A tryptophan on a helix, flanked by a methionine and, a turn away, an aspartate, marked this site on the target, subunit IIB of a PTS sugar transporter from unclassified Anaerolineae. The binder was a nanobody. Nothing here was measured: every structure and every effect on binding was predicted.

Target: MEIKTACGAGQGSSLVLRMWTEDVVKEMGIEARVESMDVSAARSAKCDLVLTSKALVEVVSSPNHETRWVTNYIDKVSIREQLEAFCDGHGISYKKKGE

Starting nanobody: QVQLVESGGGLVQAGGSLRLSCAASGFTNPILAARWYRQAPGKEREWVAAIIYIIDRTYYADSVKGRFTISRDNAKNTVYLQMNSLKPEDTAVYYCNVVEILSPYESENYWGQGTQVTVSA

Backbone model:
């Protein structure tokens, strides 16, 4: 699956979100490509999931992708919770925490 | 040419301490973050600690929190991992990872060759 990260919290914030999202998808054992992108391009992005902040969820939401937000772009726990919810909603199998 | 050189590994008894170093050279762009990972025989590589340069914050895996400390010396371009109260389950090859910012939306990962830490009972 394709995941885009878009976060307007400051210089490099989308890259930090991408960095941790890559770690989390590996820990979950799911096949995903993770890329960061400009918030201005995120609404039109054709991908499976856009991962963003609460402040931007309305800006980036569209029919082109599912949109989810994390409370903190450096929080691996909140990222994992959102990826688990996405996978559960789509019937995608993943490794449980600690497996 | 970017180079990361880890050092400070070795054999230590349980309860002991080691300090790992990761000397970085050849970067032409700002660093986003530095991280330590470890891989024990027959296991997947796991994240241990991180320092996020842009916000100057440190983070740790639950298994090492309170025992390990990541730090940096910008003048020496070096990242450290202070490991205290070592346990046999900390035995692994430890890898340094550095993430370079290439643009607002592009980054590059660099990895060292690893340093062996062995903790005996």
């Amino acid at each position: 699956m394709e995941i885009k990260t878009a976060c307007g919290a400051g210089q490099g914030s989308s890259l930090v979100l991408r960095m941790w999202t890559e770690d989390v998808v590996k820990e979950m054992g799911i096949e995903a490509r993770v890329e960061s992108m400009d918030v201005s391009a995120a609404r039109s992005a054709k991908c499976d999931l856009v991962l963003t902040s609460k402040a931007l969820v309305e800006v980036v939401s569209s029919p082109n992708h599912e949109t989810r937000w994390v409370t903190n772009y450096i929080d691996k726990v909140s990222i994992r919770e959102q990826l688990e919810a996405f996978c559960d909603g789509h019937g995608i199998s993943y490794k449980k925490k600690g497996e | 040419q970017v180079q990361l050189v880890e050092s400070g590994g070795g054999l230590v008894q349980a309860g002991g301490s080691l300090r790992l170093s990761c000397a970085a050279s050849g970067f032409t762009n700002p660093i986003l973050a530095a991280r330590w990972y470890r891989q024990a025989p027959g296991k997947e590589r796991e994240w241990v600690a991180a320092i996020i340069y842009i916000i100057d914050r440190t983070y740790y895996a639950d298994s090492v929190k309170g025992r390990f400390t990541i730090s940096r010396d910008n003048a020496k371009n070096t990242v450290y991992l202070q490991m205290n109260s070592l346990k046999p389950e900390d035995t692994a090859v430890y890898y340094c990872n550095v993430v370079e910012i290439l643009s607002p939306y592009e980054s590059e990962n660099y990895w060292g060759q690893g340093t062996q830490v062995t903790v005996s009972a």

Numbering ran sequentially along each chain, without an antibody scheme, so that tryptophan was the target's W20. Each variant was built from and compared with the best design so far, the parent sequence. All mutations were in the nanobody.

## Variant 1

We began with R35S/E106R. In CDR1, R35 lay against the target's M19 and W20 and formed a salt bridge with D23, while E106 in CDR3 grazed target L15. The predicted binding verdict was strongly unfavorable. No reliable pose emerged, plausibly because serine has neither arginine's reach nor its charge.

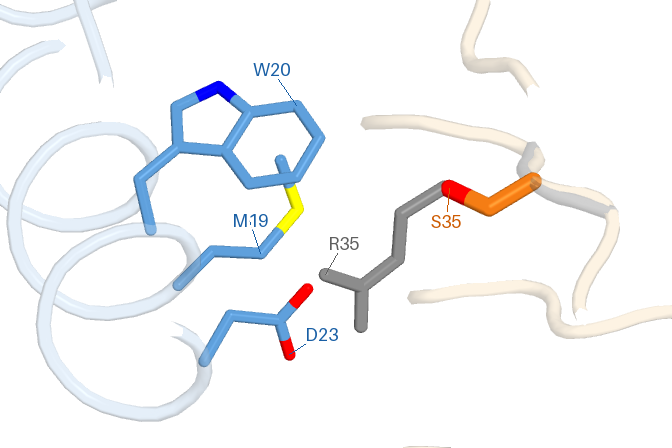
R35S on the parent's pose near target M19, W20 and D23, with the old side chain gray, the new one orange and target residues blue. Here and below, any dashes link polar atoms that lie close in one sampled model; some don't hold up in repeat predictions, and the text doesn't count them.

## Variant 2

Next came I55T/E106G/N109D. CDR2's I55 rested on target I74, E106 brushed L15, and CDR3's N109 had no lasting partner. With these mutations, predicted binding weakened sharply. The complex was too uncertain to read, and such modest original contacts did not explain the loss.

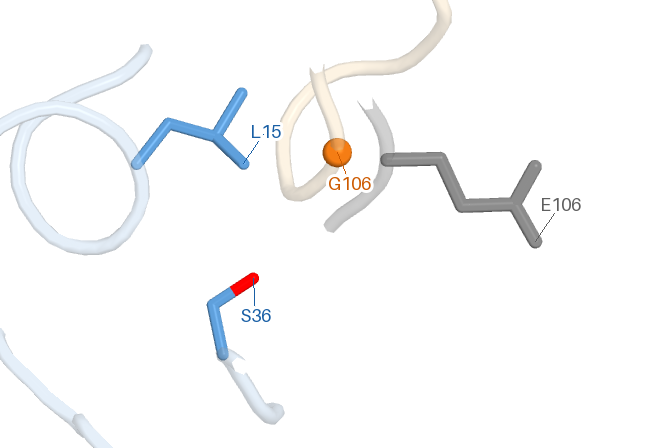
E106G on the parent's pose, near target L15 and S36.

## Variant 3

R35W/S107W replaced the arginine paired with target D23 and a CDR3 serine touching target L15. When these entered the parent sequence, modelled binding was greatly weakened. No dependable pose remained. Tryptophan cannot form a salt bridge, and two large rings may have crowded the helix.

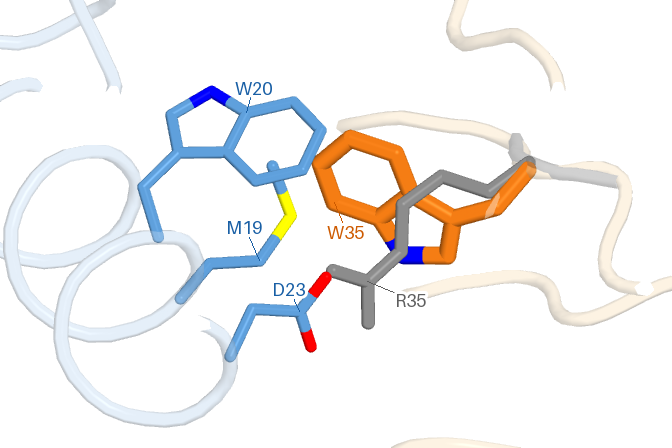
R35W on the parent's pose, near target M19, W20 and D23.

## Variant 4

L32P/R35S/Y59G changed the same arginine, CDR1's L32, which covered target G12, L15 and V16, and CDR2's Y59, which leaned on target I74. This variant's predicted engagement faded badly. Its placement was unresolved, perhaps because both nonpolar surface and the D23 partner were removed.

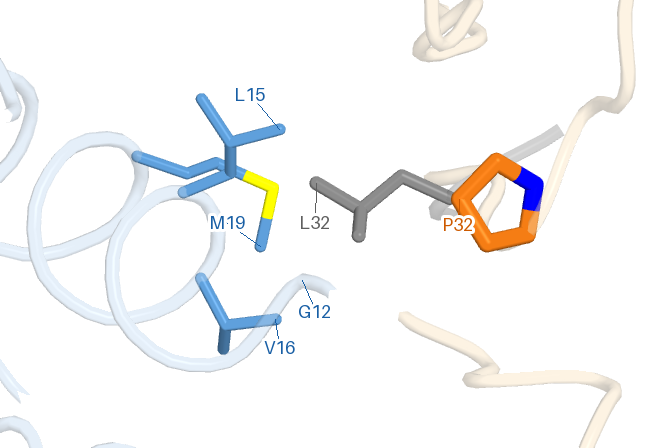
L32P on the parent's pose, near target G12, L15, V16 and M19.

## Variant 5

R35S/I101L/Y105R combined the arginine swap with changes in CDR3. There I101 touched target L15, while Y105 lay across target M37 and D38, hydrogen bonding to D38 and, through backbone, to S36. The computed verdict was heavily unfavorable. Without a trustworthy pose, I could not apportion blame, though R35S was a recurring suspect.

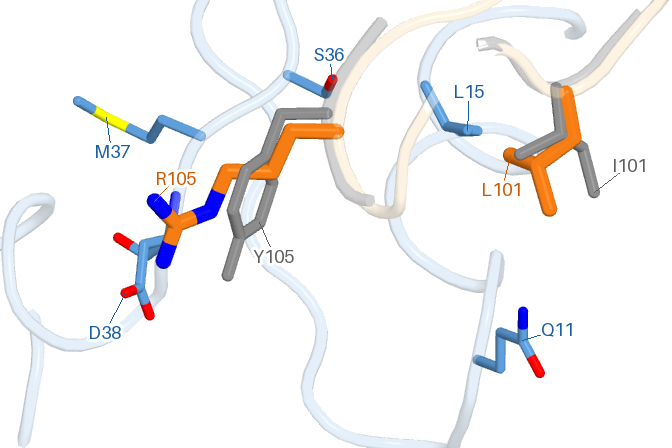
Y105R and I101L on the parent's pose, near target L15, S36, M37 and D38.

## Variant 6

I55V/T58A shortened the CDR2 isoleucine on target I74 and a threonine with no stable contact. With this pair, predicted binding held steady. V55 only skimmed target Y73 and I74, and A58 remained uninvolved, suggesting that this edge tolerated a smaller nonpolar residue.

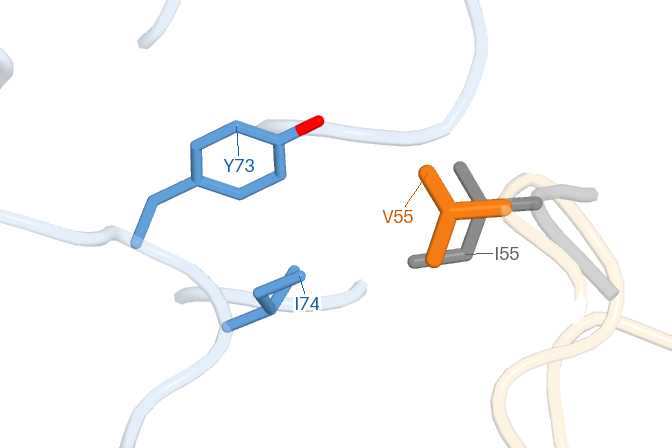
I55V beside target Y73 and I74.

## Variant 7

R35W/Y105R replaced the partners of the target's two aspartates, D23 and D38. When both mutations were introduced, modelled binding was severely weakened. No credible pose was found. Arginine could in principle pair with D38, but that apparently did not offset what was removed.

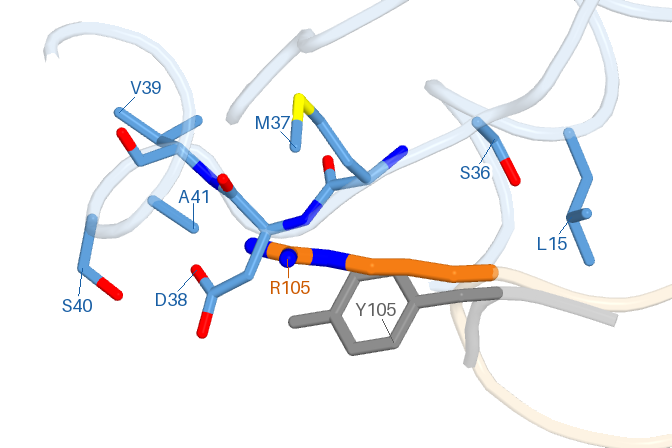
Y105R on the parent's pose, near target S36, M37 and D38.

## Variant 8

I101V/Y105K trimmed the isoleucine on target L15 and exchanged the tyrosine over M37 and D38. The variant's expected engagement faded. V101 still met L15, and K105 made a salt bridge with D38 and backbone hydrogen bonds to target R18 and S36. The M37 contact was gone, so charge pairing may have been a poor trade for a ring.

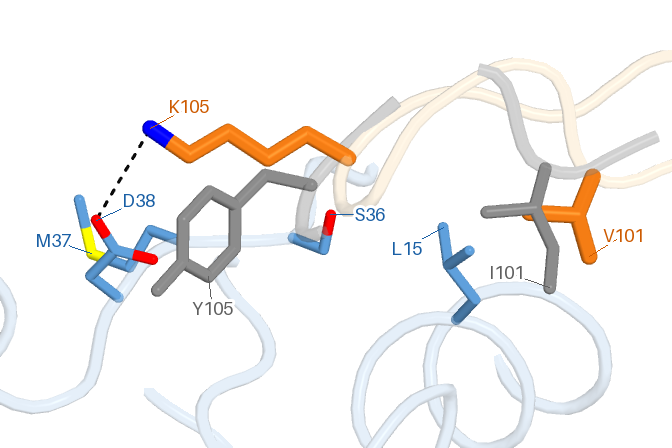
Y105K and I101V near target L15, S36, M37 and D38.

## Variant 9

V99Q/S103W/Y105E lay wholly in CDR3, where V99 sat against target M19, S103 grazed L15, and Y105 covered M37 and D38. The predicted verdict was deeply unfavorable. The pose became indeterminate. A polar amide beside M19 and an acid beside D38 were both plausible liabilities.

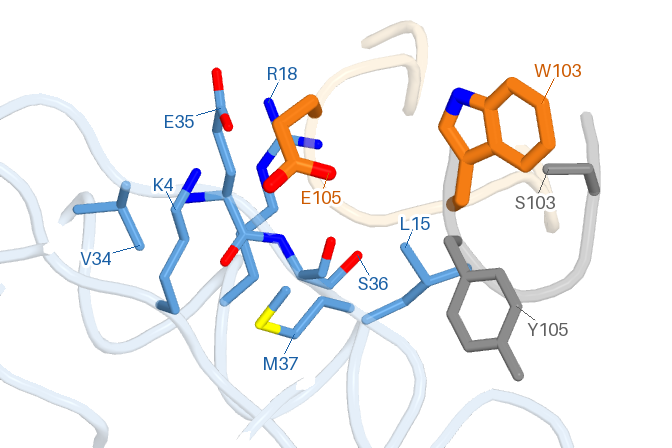
Y105E and S103W on the parent's pose, near target L15, R18, E35, S36 and M37.

## Variant 10

S103G/E106R altered two CDR3 residues that only brushed target L15. With these, predicted binding improved, and the variant became the parent sequence. Both new residues still just brushed L15, so contacts did not explain the gain. Loop flexibility or charge may have contributed.

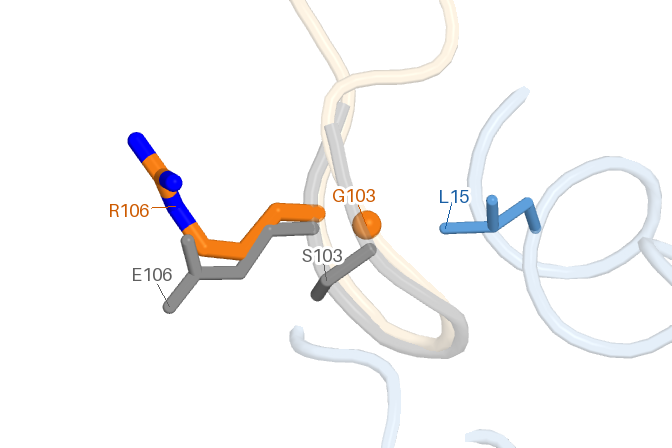
E106R and S103G beside target L15.

## Variant 11

In I55W/Y105K/R106I, the outgoing residues touched target I74, the S36 to D38 stretch and, faintly, L15. When these mutations entered the new parent sequence, modelled binding was weakened. W55 reached target S13, V16 and I74, K105 stayed on its stretch, and I106 grazed L15. Nanobody I101 gained contact with L15, but I52 lost W20. That loss, or the missing ring at 105, may have outweighed the additions.

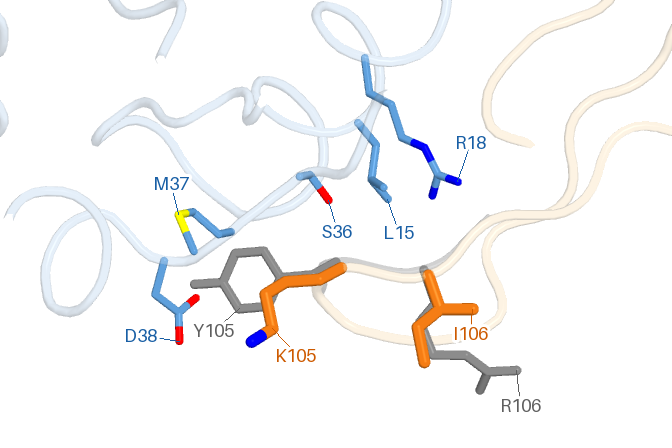
Y105K and R106I near target L15, R18, S36, M37 and D38.

## Variant 12

I54V/P104G/Y105K changed CDR2's I54, resting on target G12, a CDR3 proline skimming L15, and the tyrosine on S36 to D38. Predicted engagement faded steeply. V54 merely brushed target V16, G104 had no steady contact, and K105 paired with D38 but left M37. Thinner packing and a floppier loop were possible causes.

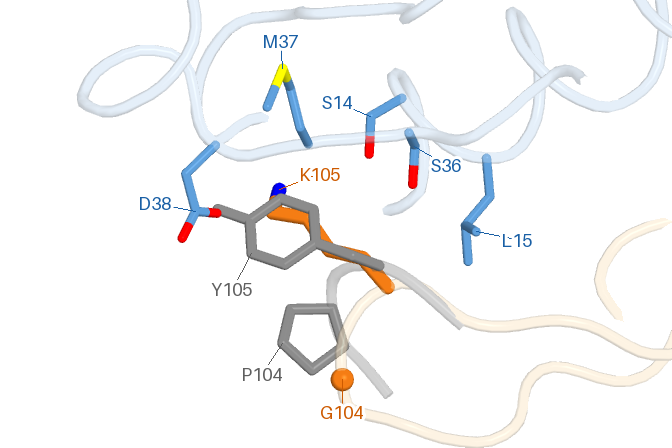
Y105K and P104G near target L15, S36, M37 and D38.

## Variant 13

I55V/P104S/Y105W revisited the isoleucine on target I74, the proline near L15 and the tyrosine on S36 to D38. The computed verdict was favorable, and this became the parent sequence. W105 kept that stretch and added target Q11, including a backbone hydrogen bond. S104 grazed Q11, V55 skimmed Y73 and I74, and nanobody I101 settled against L15. The broader ring was a reasonable explanation, though it was never tested alone.

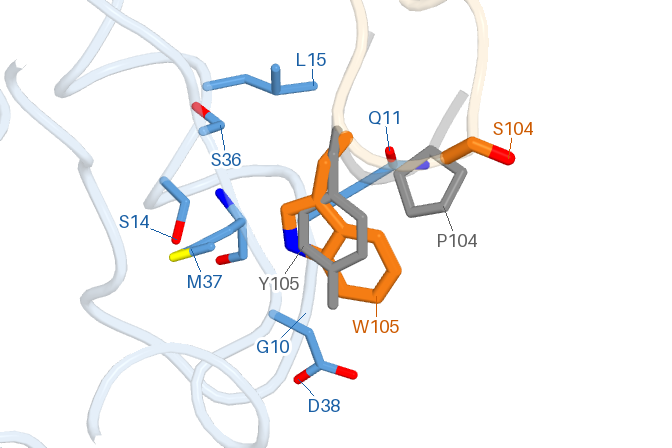
Y105W and P104S near target Q11, L15, S36, M37 and D38.

## Variant 14

I52R/R106S replaced a CDR2 isoleucine against target W20 and the arginine lightly touching Q11, L15 and R18. With this pair, predicted binding weakened drastically. No convincing pose survived, possibly because a long, charged side chain fitted poorly in the nonpolar space beside W20.

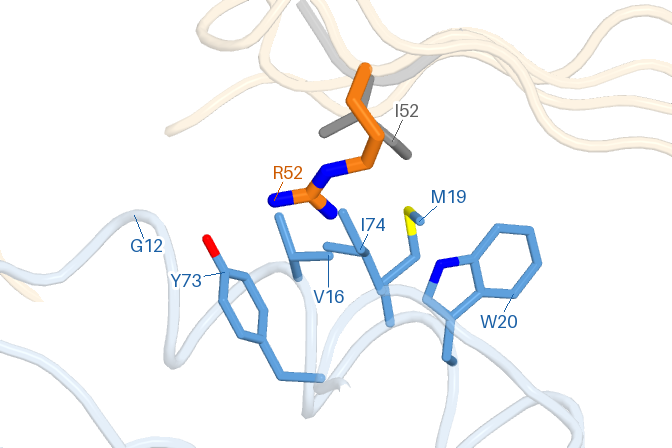
I52R on the parent's pose, near target V16, M19, W20 and I74.

## Variant 15

I52L/G103S/W105Y changed that isoleucine again, and reverted both the glycine near target Q11 and the tryptophan spanning Q11 and S36 to D38. When these were introduced, modelled binding was much weakened. L52 met target I74 instead of W20, and Y105 hydrogen bonded to D38 but lacked the Q11 contact. Nanobody Y59 gained W20, while R35 lost it and I54 lost G12. Side-chain shape at 52 may have mattered, but the reversions clouded that reading.

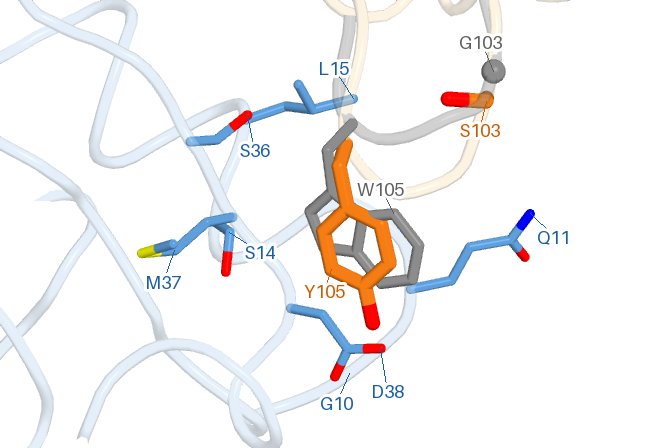
W105Y and G103S near target Q11, L15, S36, M37 and D38.

## Variant 16

L32R/R35N replaced the leucine on target L15 and V16 and the arginine serving M19, W20 and D23. The variant's expected engagement faded sharply. It could not be placed reliably, perhaps because charge arrived at a nonpolar patch while D23 lost its counter-charge.

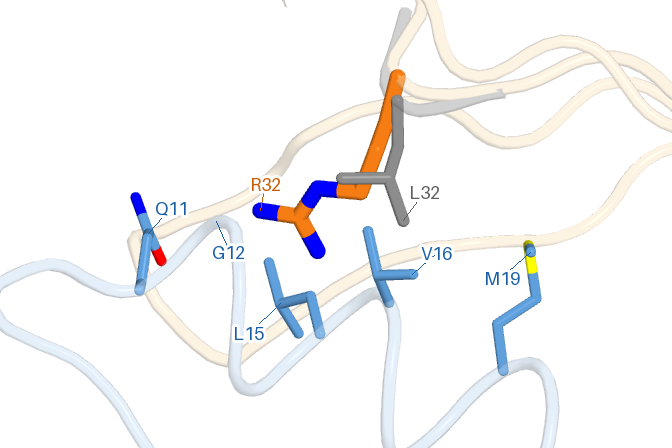
L32R on the parent's pose, near target G12, L15, V16 and M19.

## Variant 17

I52F/V55N/Y59H remade CDR2, where I52 touched target W20, V55 skimmed Y73 and I74, and Y59 rested on I74. The predicted verdict was strongly unfavorable. F52 spread over target V16, M19, W20 and I74, H59 kept I74, and N55 lost contact. Nanobody R35 lost its salt bridge, and I54 left G12 and V16, suggesting that the larger ring displaced useful contacts.

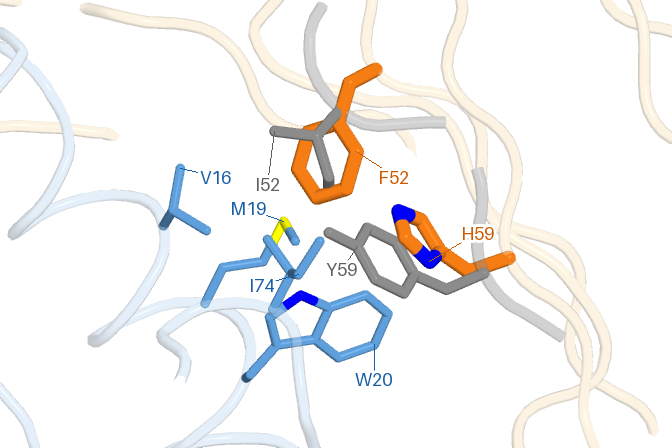
I52F and Y59H near target V16, M19, W20 and I74.

## Variant 18

L32I/W105P/S107E changed the leucine on target L15 and V16, the tryptophan over Q11 and S36 to D38, and a serine grazing L15 and R18. With these, predicted binding weakened greatly. The nanobody took a different pose, with I32 on target A9, P105 on S13 and Y73, and E107 hydrogen bonding around target S53 to A55, T71 and Y73. Losing the ring may have helped unseat it.

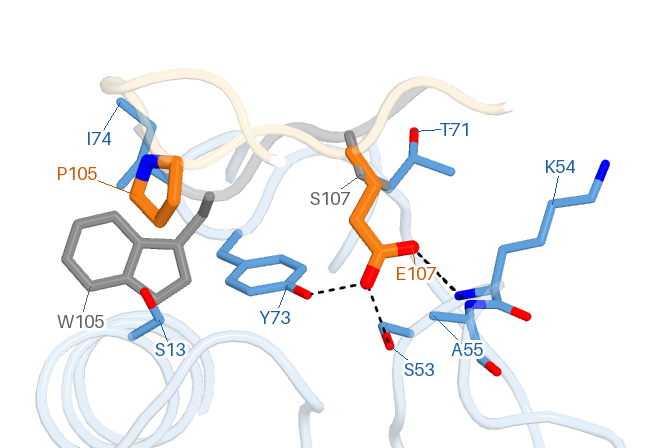
W105P and S107E, with the old binder laid onto the new pose, near target S13, S53, T71 and Y73.

## Variant 19

R57G/T58A shrank two CDR2 residues, an arginine grazing target I74 and a threonine without a steady partner. When these entered the parent sequence, modelled binding was improved, and both were kept. Neither new residue held a contact, leaving the gain unexplained. T58A had been neutral alongside I55V, which tentatively pointed to R57G.

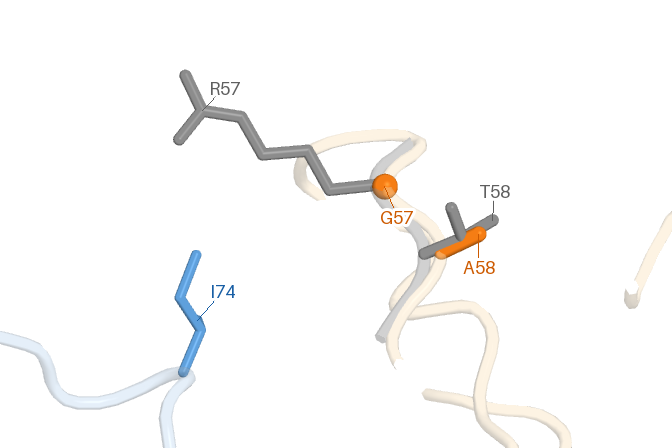
R57G and T58A near target I74.

## What the predictions favored

That variant was the best overall. It carried I55V/R57G/T58A/S103G/P104S/Y105W/E106R, with a confidently modelled interface and far better predicted binding than the start.

Final nanobody: QVQLVESGGGLVQAGGSLRLSCAASGFTNPILAARWYRQAPGKEREWVAAIIYIVDGAYYADSVKGRFTISRDNAKNTVYLQMNSLKPEDTAVYYCNVVEILGSWRSENYWGQGTQVTVSA

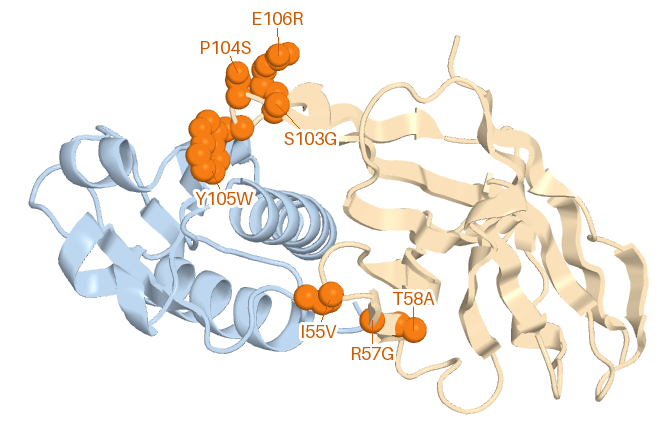
The final complex, target pale blue and nanobody pale orange, with side chains that differ from the start as orange spheres.

The predictions favored nonpolar cover for the target's helix: L32 and I54 over G12 and V16, I101 on L15, A33 and V99 on M19, and W47, A50 and I52 around W20. Target D23 was best served by R35, supported by a hydrogen bond from framework Y37, while framework E44 paired with target K95. At the edges, the models favored V55 and Y59 on target I74, small residues at 57 and 58, and a broad aromatic at 105 spanning target Q11 and S36 to D38.

They argued against replacing R35 or I52, putting proline or charge at 32, and trading the ring at 105 for charge or proline, even where a salt bridge resulted. Because mutations always came in groups, these were recurring patterns rather than isolated effects.